Engineer: What is the target?

Analyst: It is a nucleotidyl transferase of the AbiEii/AbiGii toxin family from an unclassified Caldicellulosiruptor, possibly just one domain. The site is mostly helical, with nonpolar and aromatic side chains among charged ones.

Engineer: Here is the target sequence: MLSELFNKALLILDCAKIPEEEWTFGGGTALSLYFHHRESKDIDIFLTEAQYLPFLSPRLNEVAREIVDDYTEASNFVKLRFPEGEIDFVVAPYLTKDYCQIMEINGRKVRLETPEEIIVKKLFYRAENLKIRDIVDITIVYRERKNQVKTIFFIDLSKN

The starting design is a 66-residue minibinder: MSESKKKLKKELENAKDFLKFLREAIKEEKKSSSKKKSSKKKLIKFINLYKAVKQEIKEYEAILKD

Computed backbone of the complex, before any changes:
């Protein structure tokens, strides 16, 4: 189920001809690959170039058109809704210096966001609407990456 | 003490340590918030996280009290 939804995201990205260096895998599901701390089904893909978003929408993406009917499109995201979960393509800047690492997933080299980047995004983009699972995620990363979290909160926050 | 209570006590101590760290982060962000609009937004985010972690601590303490 998770692997299948991620494969759908890859097919959509390939259809749009978006190079691997232009996007990252983030959010709660990416975090679960590090810590296996909870189940997570949604796929969150981050990009920095807004010009890519129209080509991820069912309006212009042939693969997306064939596999999804239920979607929301905005200036900074495209959300695709499936019975098994959601795929979010989100345009947002990365918030930490070393924000990703290469991981092989299903035979593909994927730019996987670091735990630190994932939780800083949750804090900065979702702070007024933090869910319980977001608190669990942030607290786990603090436990597992304490010095890195402290460095980011004290040092990198002064530059935002 | 049972193993599940020992684990919960460790999680409580982690949450308390995180709360202490968040208090320090909020203090530092208050020093810079008068300079930038983005610093005020960060301060609000830290305060919201602080409140959420504090509530989590109350939940853990209630479970351990029985």
């Amino acid at each position: 189920m998770l692997s299948e939804l991620f494969n759908k995201a890859l097919l959509i990205l390939d259809c749009a001809k978006i190079p691997e260096e232009e996007w990252t895998f983030g959010g709660g599901t990416a975090l679960s690959l590090y810590f296996h701390h909870r189940e997570s089904k949604d796929i969150d893909i981050f990009l920095t170039e807004a010009q890519y978003l129209p080509f991820l929408s069912p309006r212009l993406n042939e693969v997306a058109r064939e596999i999804v009917d239920d979607y929301t499109e905005a200036s900074n995201f495209v959300k695709l809704r499936f019975p098994e979960g959601e795929i979010d393509f989100v345009v947002a800047p990365y918030l930490t210096k070393d924000y990703c690492q290469i991981m092989e997933i299903n035979g593909r080299k994927v730019r996987l966001e670091t735990p630190e980047e994932i939780i800083v995004k949750k804090l900065f983009y979702r702070a007024e609407n933090l869910k319980i699972r977001d608190i669990v995620d942030i607290t786990i990363v603090y436990r597992e990456r304490k010095n890195q979290v402290k460095t980011i909160f004290f040092i990198d926050l002064s530059k935002n | 003490m049972s193993e599940s209570k020992k684990k919960l006590k460790k999680e409580l101590e982690n949450a308390k340590d995180f709360l202490k760290f968040l208090r320090e982060a909020i203090k530092e962000e208050k020093k810079s918030s008068s300079k930038k609009k983005s610093s005020k937004k960060k301060l609000i985010k830290f305060i919201n996280l602080y409140k959420a972690v504090k509530q989590e601590i109350k939940e853990y303490e209630a479970i351990l009290k029985d």

How do they meet?

Analyst: Binder helix 1 lies against target Y142, R143, F153 and F154, and helix 2 against target L123, F124 and I135. Every structure and binding outcome here is computed rather than measured.

Engineer: The first trial combines E11L, F18L and F21D in helix 1 with K42T in helix 2. What happens?

Analyst: Predicted binding is greatly reduced, and no reliable pose emerges. Originally, E11 pairs with target R143, F18 touches target I138 and Y142, and K42 meets target F124. F21 nestles among target Y142, F153 and F154, where burying aspartate could be costly, but no substitution is isolated.

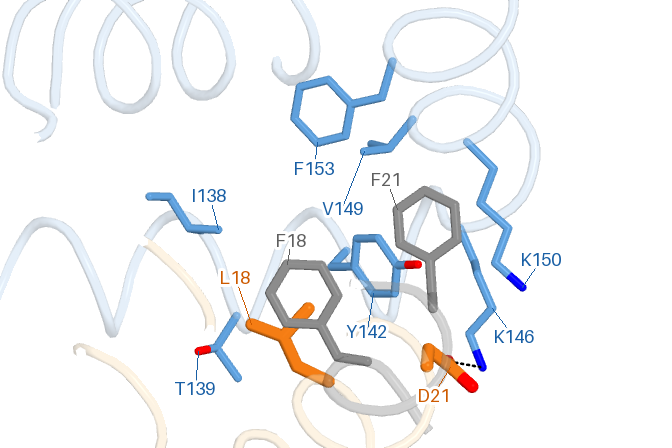
Binder F21D and F18L are shown near target I138, Y142 and F153, with old side chains gray, new ones orange and target residues blue. Each close-up shows one of several predicted models, with close polar atoms joined by dashes; the text goes by what most predictions agree on, which may be fewer bonds.

Engineer: What about L22Y alone, in helix 1?

Analyst: It scores far below the starting design. L22 rests against target F153, while the variant cannot be placed confidently. The larger, more polar tyrosine may not fit there.

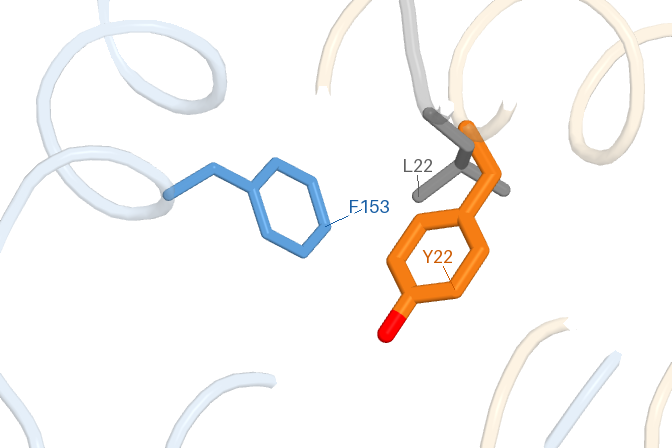
Binder L22Y is shown beside target F153.

Engineer: And N14E, in the same helix?

Analyst: Predicted affinity is lower. N14 lies against target R143, which might seem to suit glutamate, but without a dependable pose the contacts offer no explanation.

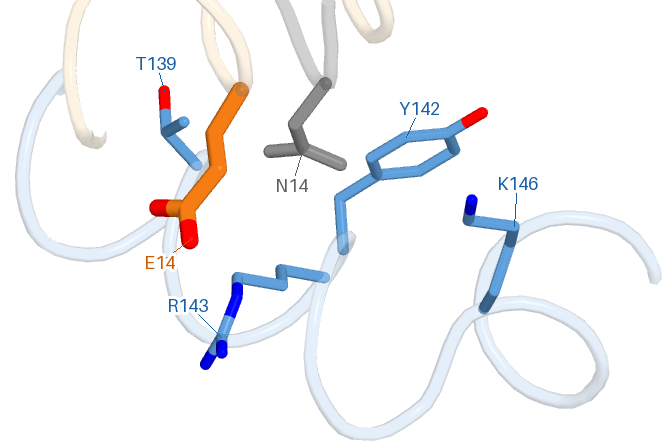
Binder N14E is shown near target T139, Y142 and R143.

Engineer: How do D17M, F21Y, E24D and E28D fare together in helix 1?

Analyst: They are predicted to be strongly deleterious, leaving the pose uncertain. Methionine cannot reproduce D17's hydrogen bond to target Y142 or salt bridge to target K146, and tyrosine adds a hydroxyl to F21's largely nonpolar surroundings. Either could matter, since E24 and E28 have little contact to lose.

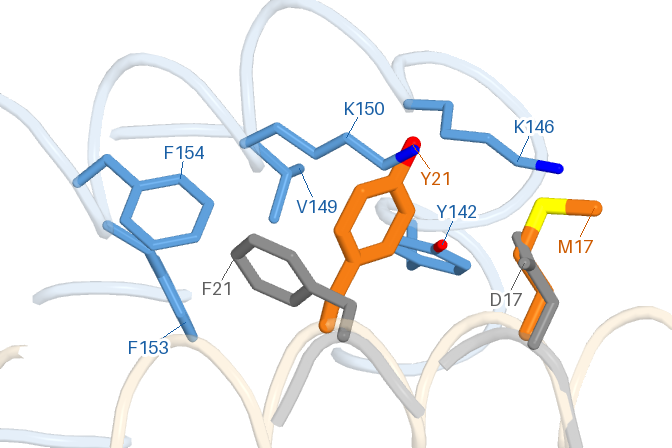
Binder F21Y and D17M are shown near target Y142, K146 and F153, with the variant laid onto the earlier pose.

Engineer: Next come N14D, E28L, K42R and K45R, across both helices.

Analyst: Predicted binding is reduced. D14 gains a salt bridge to target R143, and R42 leaves target F124 to hydrogen-bond with the backbone of target F154 and I155. However, R45 loses the lysine's bond to the target F124 backbone, and L28 finds no lasting partner. Those losses may outweigh the gains.

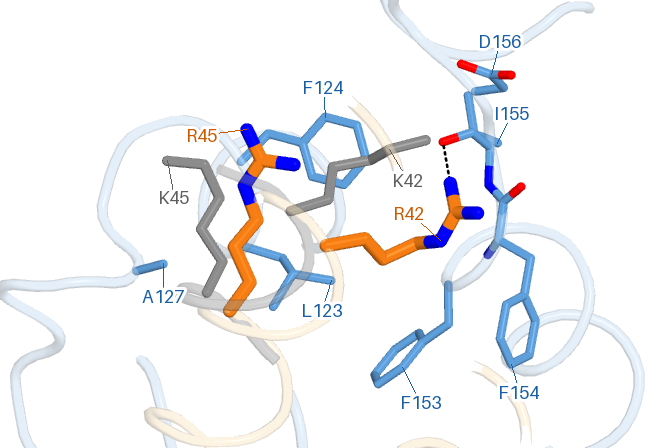
Binder K42R and K45R are shown near target F124, F154 and I155.

Engineer: What does E11F do by itself?

Analyst: It is expected to reduce affinity. The salt bridge to target R143 gives way to packing against target T139, apparently a poor exchange in this design.

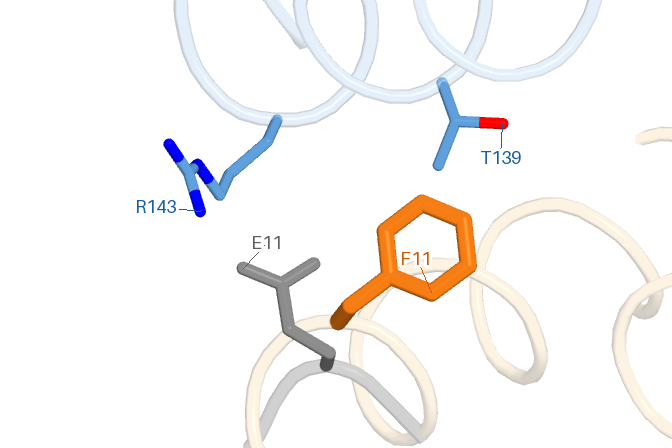
Binder E11F is shown beside target T139 and R143.

Engineer: And D17Y with F18M?

Analyst: The pair scores far below the start, with no trustworthy pose. It removes both the carboxylate that engages target Y142 and K146 and the ring against target I138, so the cause is unresolved.

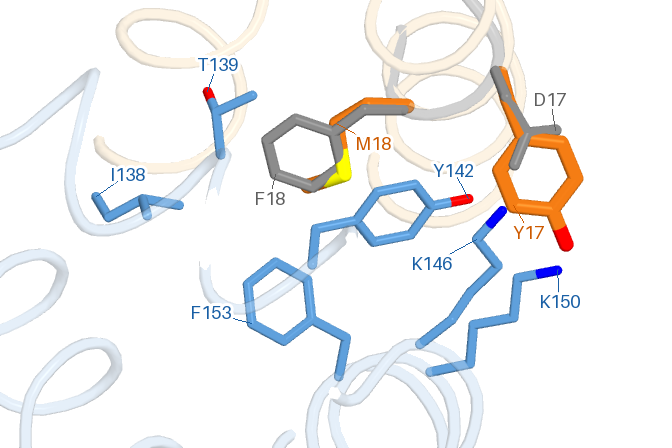
Binder F18M and D17Y are shown near target I138, Y142 and K146, with the variant laid onto the earlier pose.

Engineer: What about F21H alone?

Analyst: Predicted affinity falls, and the binder's placement becomes uncertain. Histidine is smaller and more polar than phenylalanine, which suggests that target Y142, F153 and F154 prefer a nonpolar ring between them.

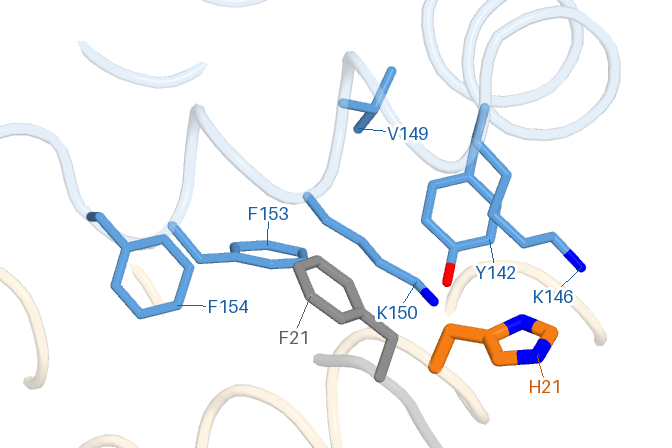
Binder F21H is shown among target Y142, K150, F153 and F154.

Engineer: How does N48L fare, in helix 2?

Analyst: Predicted binding is greatly improved, making this the best design so far. Asparagine only grazes target loop residues A127 and E128, whereas leucine packs against both. It probably buries more nonpolar surface, and it generally favors helices too.

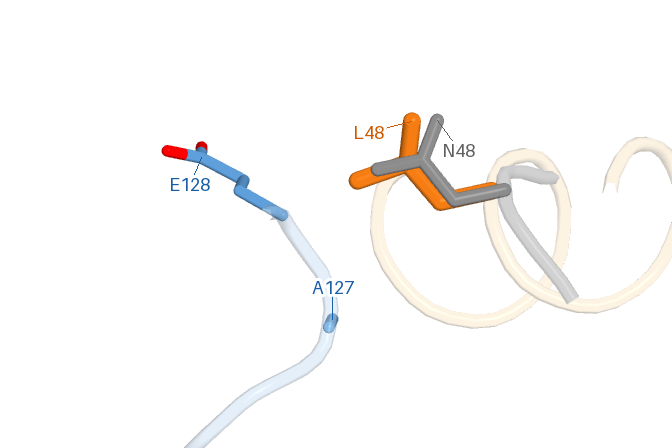
Binder N48L is shown beside target A127 and E128.

Engineer: With L48 carried forward, what do E11F and K42R do?

Analyst: Together they are predicted to be neutral, and neither is kept. F11 reaches target V136 and T139, replacing a glutamate that now hardly meets target R143. R42 keeps target F124 and adds backbone bonds to target F154 and I155. Binder N14 and D17 lose hydrogen bonds, perhaps cancelling the gains.

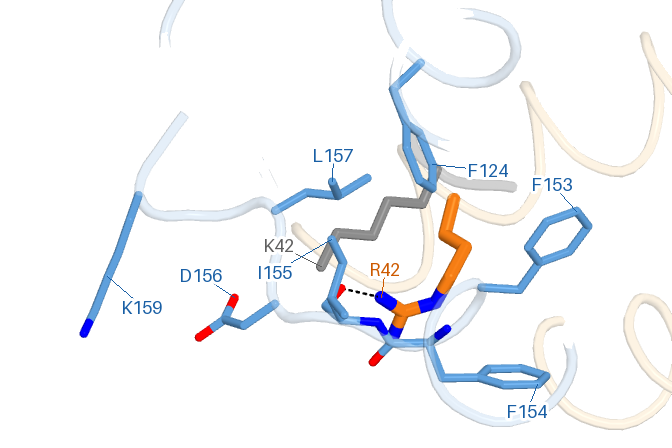
Binder K42R is shown near target F124, F154 and I155.

Engineer: Then F18L, with E56L in helix 2?

Analyst: These are expected to enhance affinity, and both are kept. L18 retains the ring's contacts with target I138, T139 and Y142, while L56 replaces a charge against nonpolar target I135. That plausibly suits the surface better, though neither substitution is isolated. The gain comes despite binder D17 losing its hydrogen bond and salt bridge.

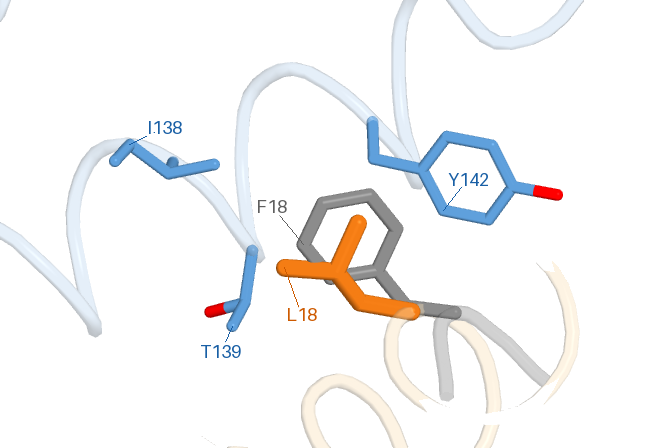
Binder F18L is shown beside target I138, T139 and Y142.

Engineer: What about K10D and D17V in helix 1, plus K45I and V53Y in helix 2?

Analyst: Predicted affinity is much lower than for the best design so far, and the binder sits differently. Previously free, position 10 now puts a negative charge near target D98. V17 moves from target Y142 to T96 and V120, while Y53 moves from target I135 to Y142. I45 loses the lysine's hold on target L123 and F124. The rearrangement obscures individual effects.

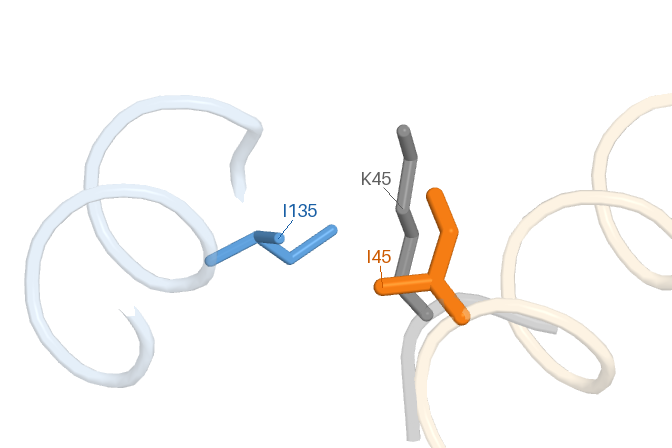
Binder K45I is shown near target I135, with the old binder laid onto the new pose.

Engineer: And L18R alone?

Analyst: It is predicted to be highly deleterious, with no convincing pose. Leucine sits against target I138, T139 and Y142, where a long, charged side chain is probably hard to bury.

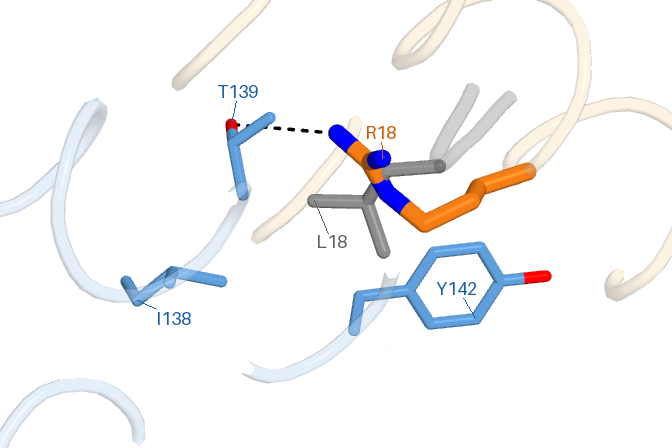
Binder L18R is shown beside target I138, T139 and Y142.

Engineer: How about N14D, A25V and E28Y in helix 1, with K36S in the loop?

Analyst: This scores above the best design so far and replaces it. D14 gives up target T139 but forms a salt bridge with target R143. V25 extends alanine's contact with target F154 to F153, and Y28 packs against F154, which glutamate only brushes. Position 36 stays clear of the target. Fuller coverage of those rings may help, but the credit belongs to the group, and N14D also appears in an earlier losing combination.

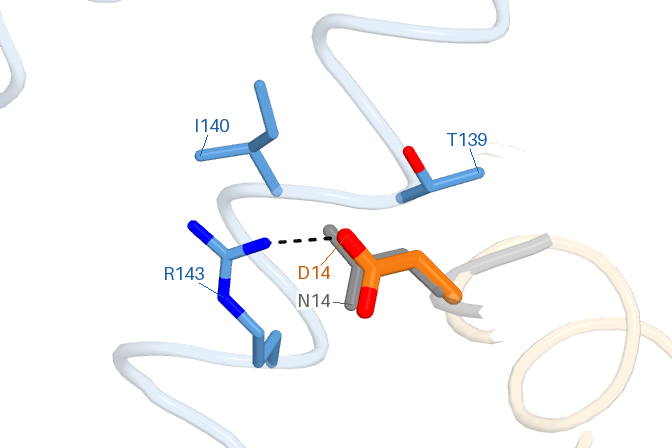
Binder N14D is shown near target T139, I140 and R143.

Engineer: What follows from D17E, F21S, V25L and L48K?

Analyst: Predicted binding is sharply reduced. S21 hydrogen-bonds to target Y142 but gives up the ring's packing on target V149, K150, F153 and F154. K48 gains a salt bridge to target E128 but loses A127. E17 remains marginal, and L25 keeps valine's partners. The new polar bonds seemingly cannot replace the lost packing.

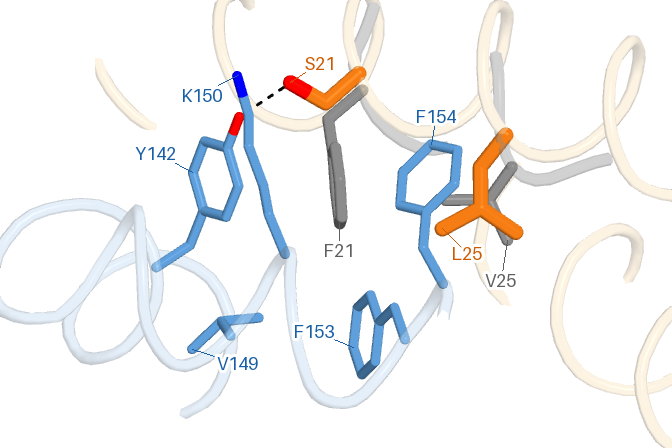
Binder F21S and V25L are shown near target Y142, F153 and F154.

Engineer: And K10E with E24V, both in helix 1?

Analyst: Predicted binding is essentially unchanged, so neither is kept. E10 removes a positive charge near target R143 but makes no stable contact, and V24 turns a glancing touch on target F154 into packing. These peripheral changes may be minor or may offset each other.

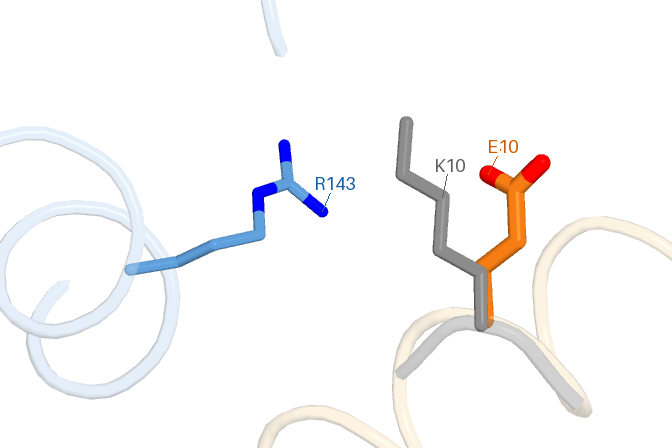
Binder K10E is shown near target R143.

Engineer: What about E11I, D17S, L18H and E24D?

Analyst: Predicted affinity is far lower. I11 keeps target V136, S17 remains marginal, and D24 loses a faint contact with target F154. H18 retains target I138 and Y142 but loses T139. Its polarity is a plausible cause, consistent with L18R, though unproven in this group.

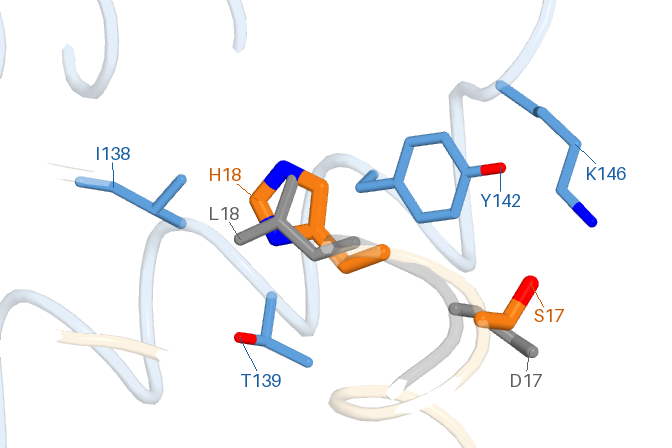
Binder L18H and D17S are shown near target I138, T139 and Y142.

Engineer: Which design is best overall?

Analyst: The one carrying N14D, F18L, A25V, E28Y, K36S, N48L and E56L. It has a confidently modelled interface and scores far above the start.

Its sequence is: MSESKKKLKKELEDAKDLLKFLREVIKYEKKSSSKSKSSKKKLIKFILLYKAVKQLIKEYEAILKD

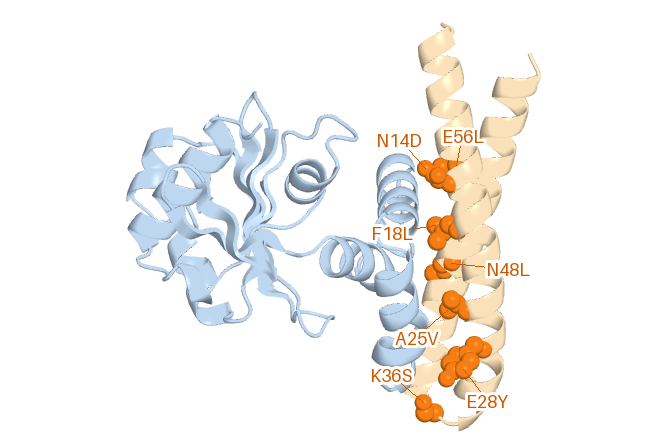
The final complex is shown with the target pale blue, the binder pale orange and side chains that differ from the start as orange spheres.

Engineer: So what does this target want from a binder?

Analyst: The predictions favor nonpolar packing from both helices. On binder helix 1, that means phenylalanine at 21 among the target's aromatic rings, leucine or phenylalanine at 18, and leucine rather than tyrosine at 22. V25, Y28 and D14 have support only as part of a group.

On helix 2, L48 against target A127 and E128 is the clearest single predicted gain. Binder F46, L49, A52 and L56 cover target L123, I135 and I138, while binder K42 and K45 hydrogen-bond to the target backbone, though none of these is tested alone. The predictions argue against polar or charged side chains at 18 and 21, against glutamate at 14, and against giving up close packing for a new salt bridge.